# Reshaping a nanobody against a bacterial peroxiredoxin

The surface this nanobody covered on its target, a bacterial thioredoxin-dependent peroxiredoxin, ran from the N-terminus across a helix to a hydrophobic patch on the strands, with acidic residues along its margins. Every structure and outcome here was computed rather than measured, and designs were judged by comparing their predicted interfaces.

Target sequence: MPLKPGDPAPDFSLPDGNGNPVNLKDFRGKWVVLYFYPRDNTPGCTTEACGFRDAYADYEASDVVVLGVSTDDAKSHTKFTTKYNLPFPLLTDADGAVSTAYESYGLKKFMGKEYMGISRNTFLIDPDGKIAKVYLKVKPDNHAAQILEDLAALRA

Starting nanobody: QVQLQESGGGLVQPGGSLRLSCAASGSSFIIALGGWYRQDPGKGRELVALINYRGETNYAGSVKGRFTISRDNAKNTVYLEMSSLKPEDTAVYYCNAYALFRSGRVKAFWGQGTQVTVSS

Numbering is sequential along each chain and follows no antibody scheme. Residues belong to the nanobody unless marked as the target's.

At the start, L47, L50 and N58 gathered around target L107, and G61 made a backbone hydrogen bond to target E114. Y98 and V106 of CDR3 lay against the helix, while Y53 and L100 met target M1.

## Trial 1

L50I, Y98R and L100I together ranked far worse than the starting design. The leucines had covered target G106, L107, M116 and M1, while Y98 had hydrogen-bonded to the backbone of target D95 and rested on target A97, T100 and Y105. The variant could not be placed reliably, leaving no new contacts to interpret.

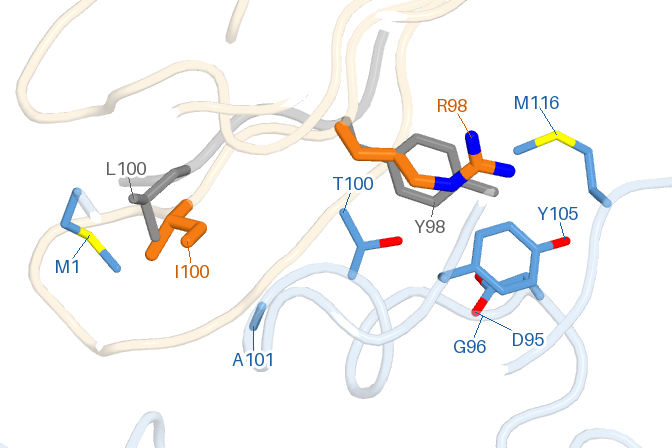
Y98R and L100I near target M1, D95 and Y105, with old side chains gray, new ones orange and target residues blue. Dashes in these pictures mark polar contacts in a single prediction; a bond that most other predictions lack is treated as absent in the text.

## Trial 2

Y59I, Y98F and A108K left the ranking about level, and the working design stayed unchanged. F98 kept the ring's packing but, lacking a hydroxyl, lost the hydrogen bond to target D95. I59 and K108 remained peripheral, and R54 gained a salt bridge to target E103. The hydrogen bond was perhaps dispensable, or its loss was offset.

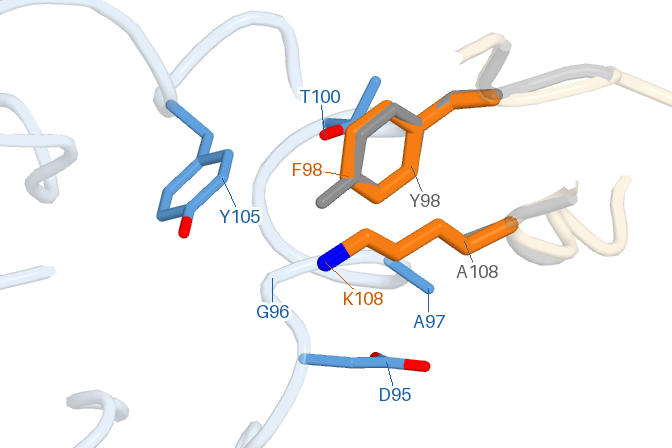
Y98F and A108K beside target D95, A97, T100 and Y105.

## Trial 3

The calculation strongly disfavored Y53W, R54K and Y98R. Y53 had leaned on target M1, and R54 had grazed target P2. No dependable pose emerged. Y98R, shared with trial 1, was a plausible cause, since it put a broad, charged group where a ring had packed.

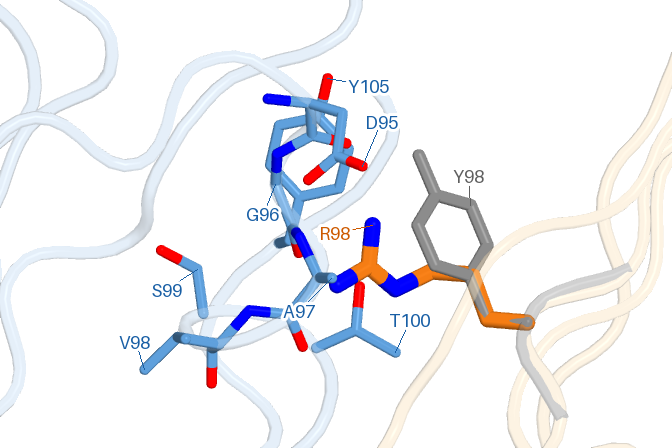
Y98R overlaid on the earlier design's pose, near target D95, A97 and Y105.

## Trial 4

With Y53D, R54D, Y59S and V106I, the design ranked far worse. Its placement became uncertain even though Y98 was intact. Two aspartates near target E103 may have been repelled, and isoleucine may have crowded target A97, T100 and A101, where valine had fitted.

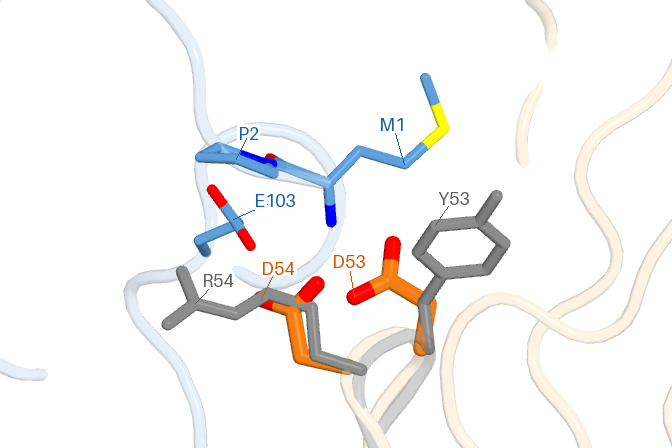
Y53D and R54D on the earlier design's pose, with target M1, P2 and E103.

## Trial 5

I30W, L33Q, Y53M and Y98W were heavily disfavored. I30 had made no consistent contact, and L33 had only brushed target T100, Y105 and M116. A bulkier ring at 98 or a polar group at 33 might have disturbed that region, but the predicted complex was too uncertain to tell.

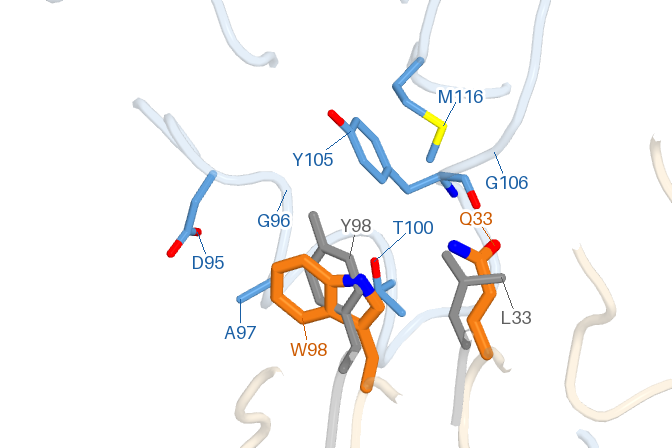
Y98W and L33Q near target D95, T100, Y105 and M116.

## Trial 6

L33F, Y98I and L100F ranked far below the working design. No trustworthy arrangement was found. Isoleucine probably could not span target D95 to Y105 as tyrosine had, although either new phenylalanine could also have been responsible.

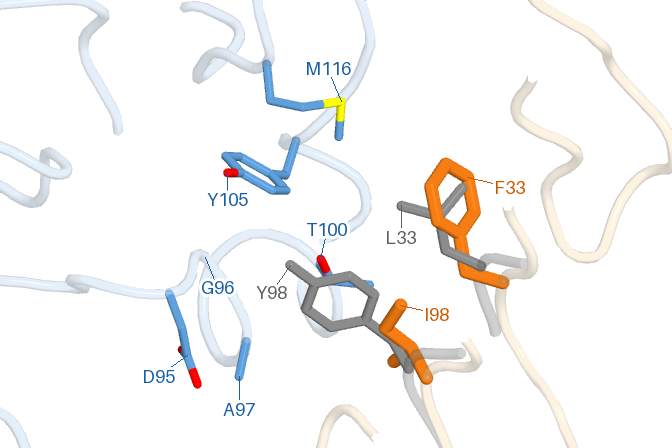
Y98I and L33F superimposed on the earlier design's pose, beside target T100, Y105 and M116.

## Trial 7

The combination of A32L, N58V, Y59A and Y98W ranked far worse. A32 had skimmed target T100, while N58 and, more loosely, Y59 had met target L107. The new contacts could not be established. Tryptophan at 98 again accompanied a large loss, suggesting a poor fit without proving it.

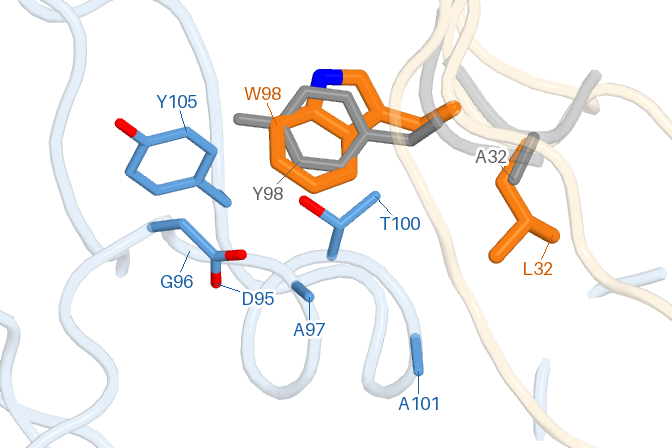
Y98W and A32L near target D95, T100, A101 and Y105.

## Trial 8

L50S, Y59K, L100G and G104I were strongly disfavored by the calculation. The variant had no reliable pose. Serine and glycine removed the leucine side chains that had covered target L107, M116 and M1, so lost hydrophobic packing was a reasonable explanation.

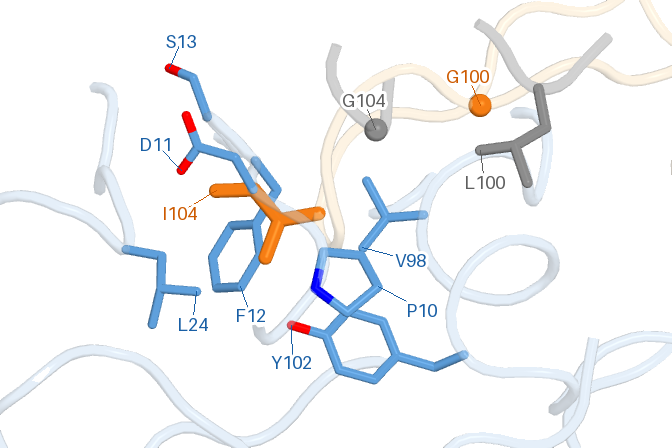
G104I and L100G on the earlier design's pose, near target P10, D11 and F12.

## Trial 9

S103D, G104R and V106A ranked better and became part of the working design. Where glycine had hardly reached target P10, R104 lay along target D7, P8 and P10 and formed a salt bridge with that aspartate. D103 came just within reach of target D11.

A106 kept only target A101 of valine's partners, but Y98 added contact with target G96, and L100 with target A101. The gain may have come from engaging the acidic loop, from CDR3 settling closer to the helix, or both.

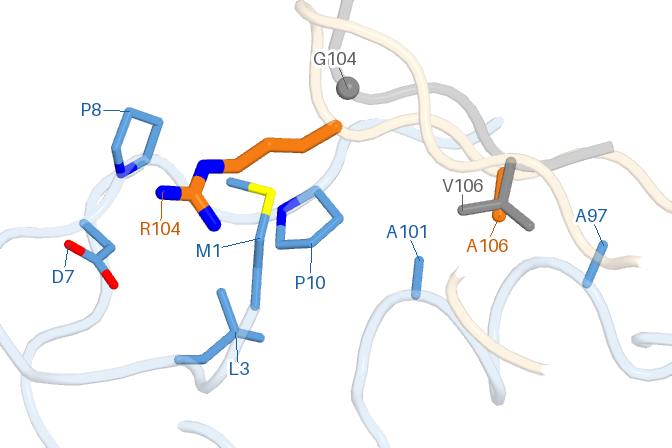
G104R and V106A with target D7, P8, P10, A97 and A101.

## Trial 10

The calculation favored Y53K, R54Y, Y98K and A108S, and all were carried forward. K53 gave up packing against target M1, but Y54 took over, contacting target M1, P2 and E103 and hydrogen-bonding to the M1 backbone and to E103. K98 preserved tyrosine's contacts, including the bond to the target D95 backbone, plausibly because lysine offers a slim hydrocarbon stem tipped with a donor. S108 met target D95 more closely than alanine had.

Elsewhere, R104 lost its salt bridge but gained a backbone-to-backbone hydrogen bond with target D11, and A106 reached target A97. I30 lost contact with target M1, and L100 with target A101.

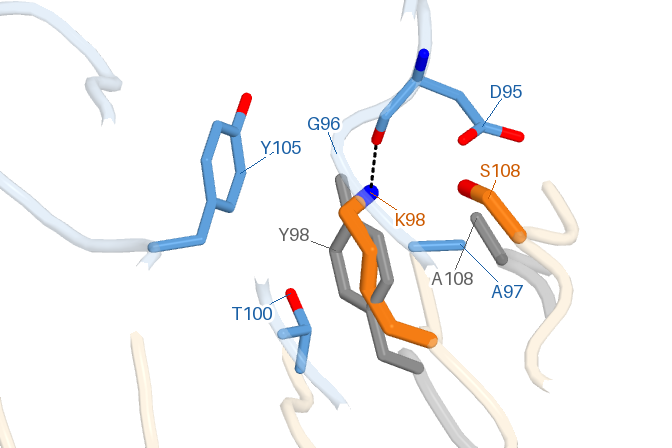
Y98K and A108S beside target D95, G96, A97, T100 and Y105.

## Trial 11

Y54R, R104S, R105L and K107R ranked far worse and were dropped. The pose became unreliable. R105 and K107 had made only glancing contacts, so the likelier costs were losing the Y54 ring at the target's N-terminus and the R104 side chain on target P8.

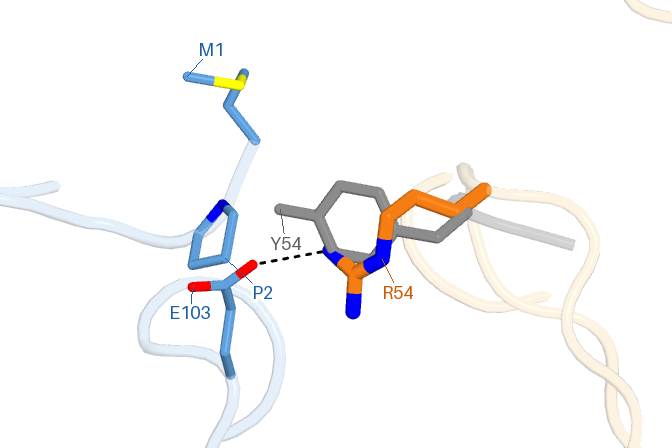
Y54R next to target M1, P2 and E103.

## Trial 12

N58D, K98R, K107N and S108R were heavily disfavored. No credible complex remained. K98 and S108 had both met target D95, and two arginines may have crowded that spot despite their complementary charge. Arginine at 98 had now accompanied large losses whether it replaced tyrosine or lysine.

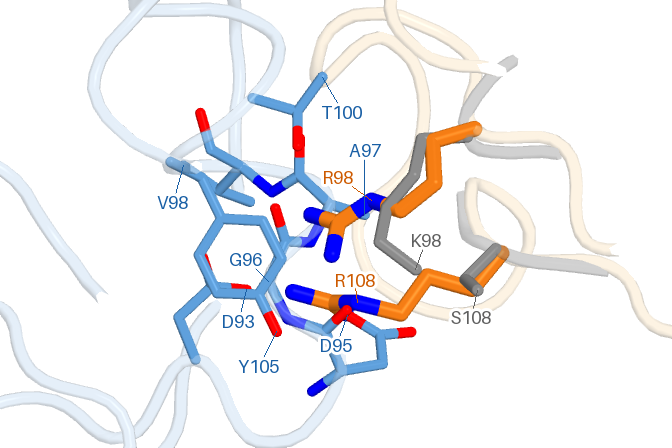
K98R and S108R overlaid on the earlier design's pose, near target D93, D95 and Y105.

## Trial 13

A32L and N58E ranked far better, giving a new working design. Alanine had only grazed target T100, whereas L32 packed against both T100 and A101, whose methyl groups suit a hydrophobic partner. E58 kept asparagine's contact with target L107, and R105 gained packing and a salt bridge with target D11.

The contacts pointed toward leucine, but neither mutation was tested alone. A32L had also appeared in trial 7, showing that a poorly ranked combination need not condemn each member.

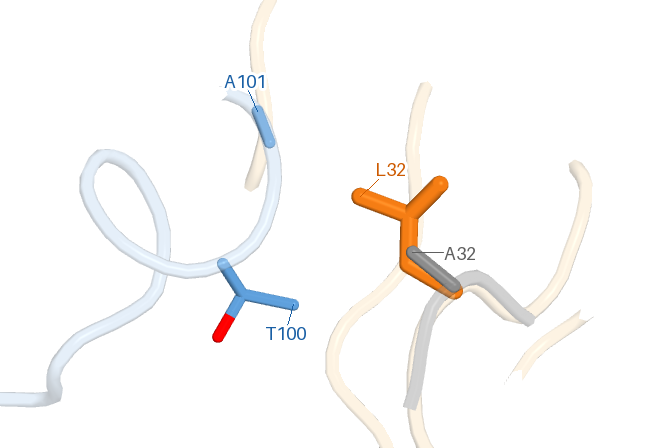
A32L beside target T100 and A101.

## Trial 14

The calculation strongly disfavored L50Y, Y54W and R104V. The variant's position on the target was unresolved. Tyrosine may have been too large for leucine's place on target L107 and M116. Tryptophan lacked the hydroxyl Y54 could offer target M1 and E103, and valine lacked arginine's reach toward target P8.

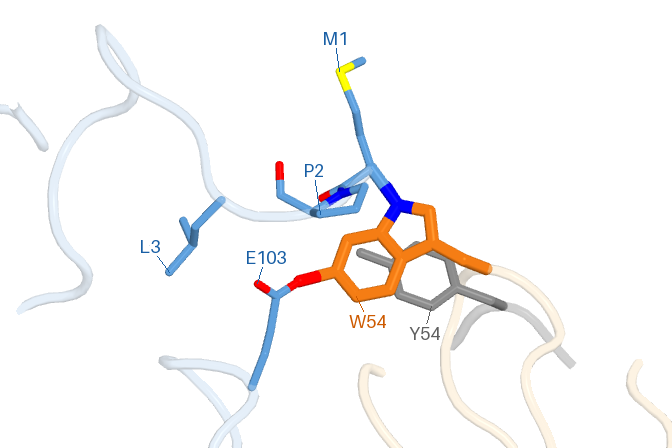
Y54W near target M1, P2, L3 and E103.

## Trial 15

Y59G and A106G ranked far worse. Y59 had lightly touched target L107, K109 and E114, and A106 had rested on target A97. These modest contacts did not readily explain why no reliable pose survived. The glycines may have made their loops too flexible.

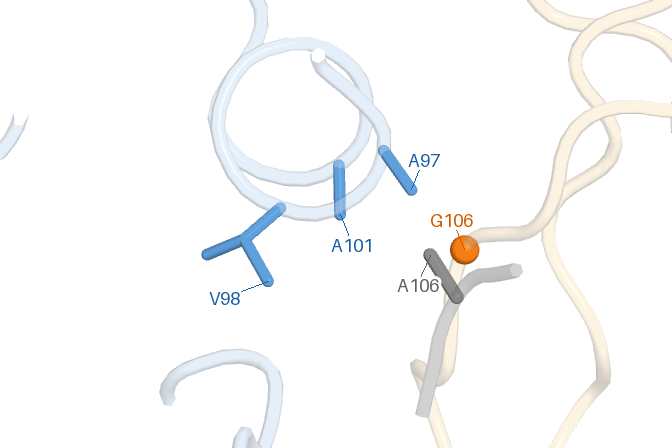
A106G beside target A97, V98 and A101.

## Trial 16

K98Y, A106V and S108N ranked worse and were not kept. Y98 reproduced lysine's contacts and V106 added target A101, but N108 drew back from target D95, and L32 lost its packing on target T100 and A101. Valine may have competed with L32 for the same stretch of helix.

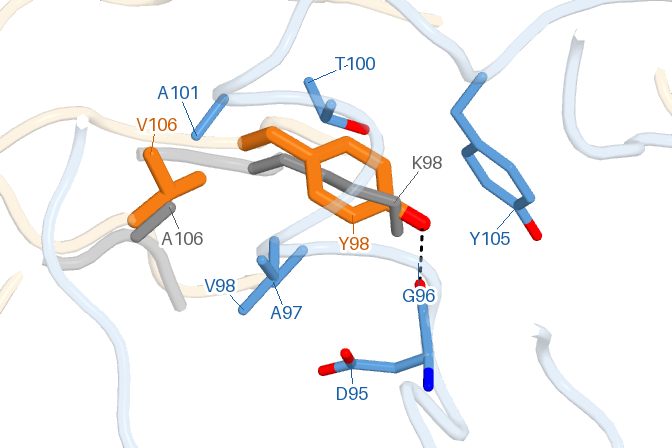
K98Y and A106V with target D95, A97, T100, A101 and Y105.

## The final design

The best design came from trial 13 and ranked far better than the start, with a confidently predicted interface. It carried A32L, Y53K, R54Y, N58E, Y98K, S103D, G104R, V106A and A108S.

Final nanobody: QVQLQESGGGLVQPGGSLRLSCAASGSSFIILLGGWYRQDPGKGRELVALINKYGETEYAGSVKGRFTISRDNAKNTVYLEMSSLKPEDTAVYYCNAKALFRDRRAKSFWGQGTQVTVSS

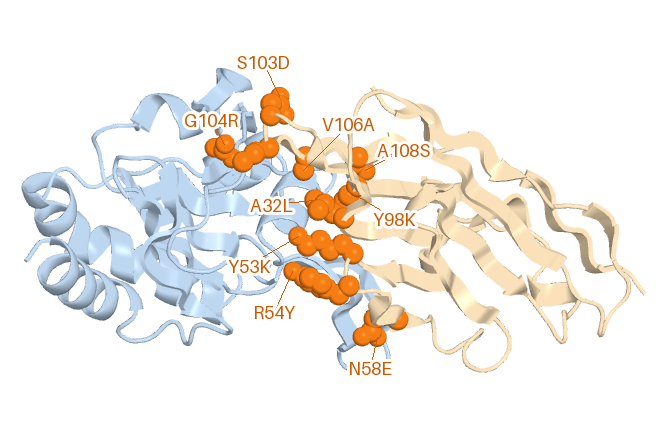
The whole final complex, with the target pale blue, the nanobody pale orange and the changed side chains as orange spheres.

## What this target wants from a binder

Because mutations always came in groups, these preferences are inferences. The predictions favored leucines at 47 and 50 over target L107 and M116, flanked by E58 and the G61 backbone. On the helix, they favored leucine at 32 alongside L33, with a small alanine at 106. Position 98 suited lysine, tyrosine or phenylalanine lying across target A97, T100 and Y105, and serine at 108 fitted beside target D95. At the edges, they favored tyrosine at 54 for target M1 and E103, and arginines at 104 and 105 for target P8 and D11.

The disfavored combinations suggested avoiding arginine, tryptophan or isoleucine at 98, replacements for L50, paired acids at 53 and 54, and new glycines at 59, 100 or 106. With L32 present, they also argued against enlarging 106 and 108.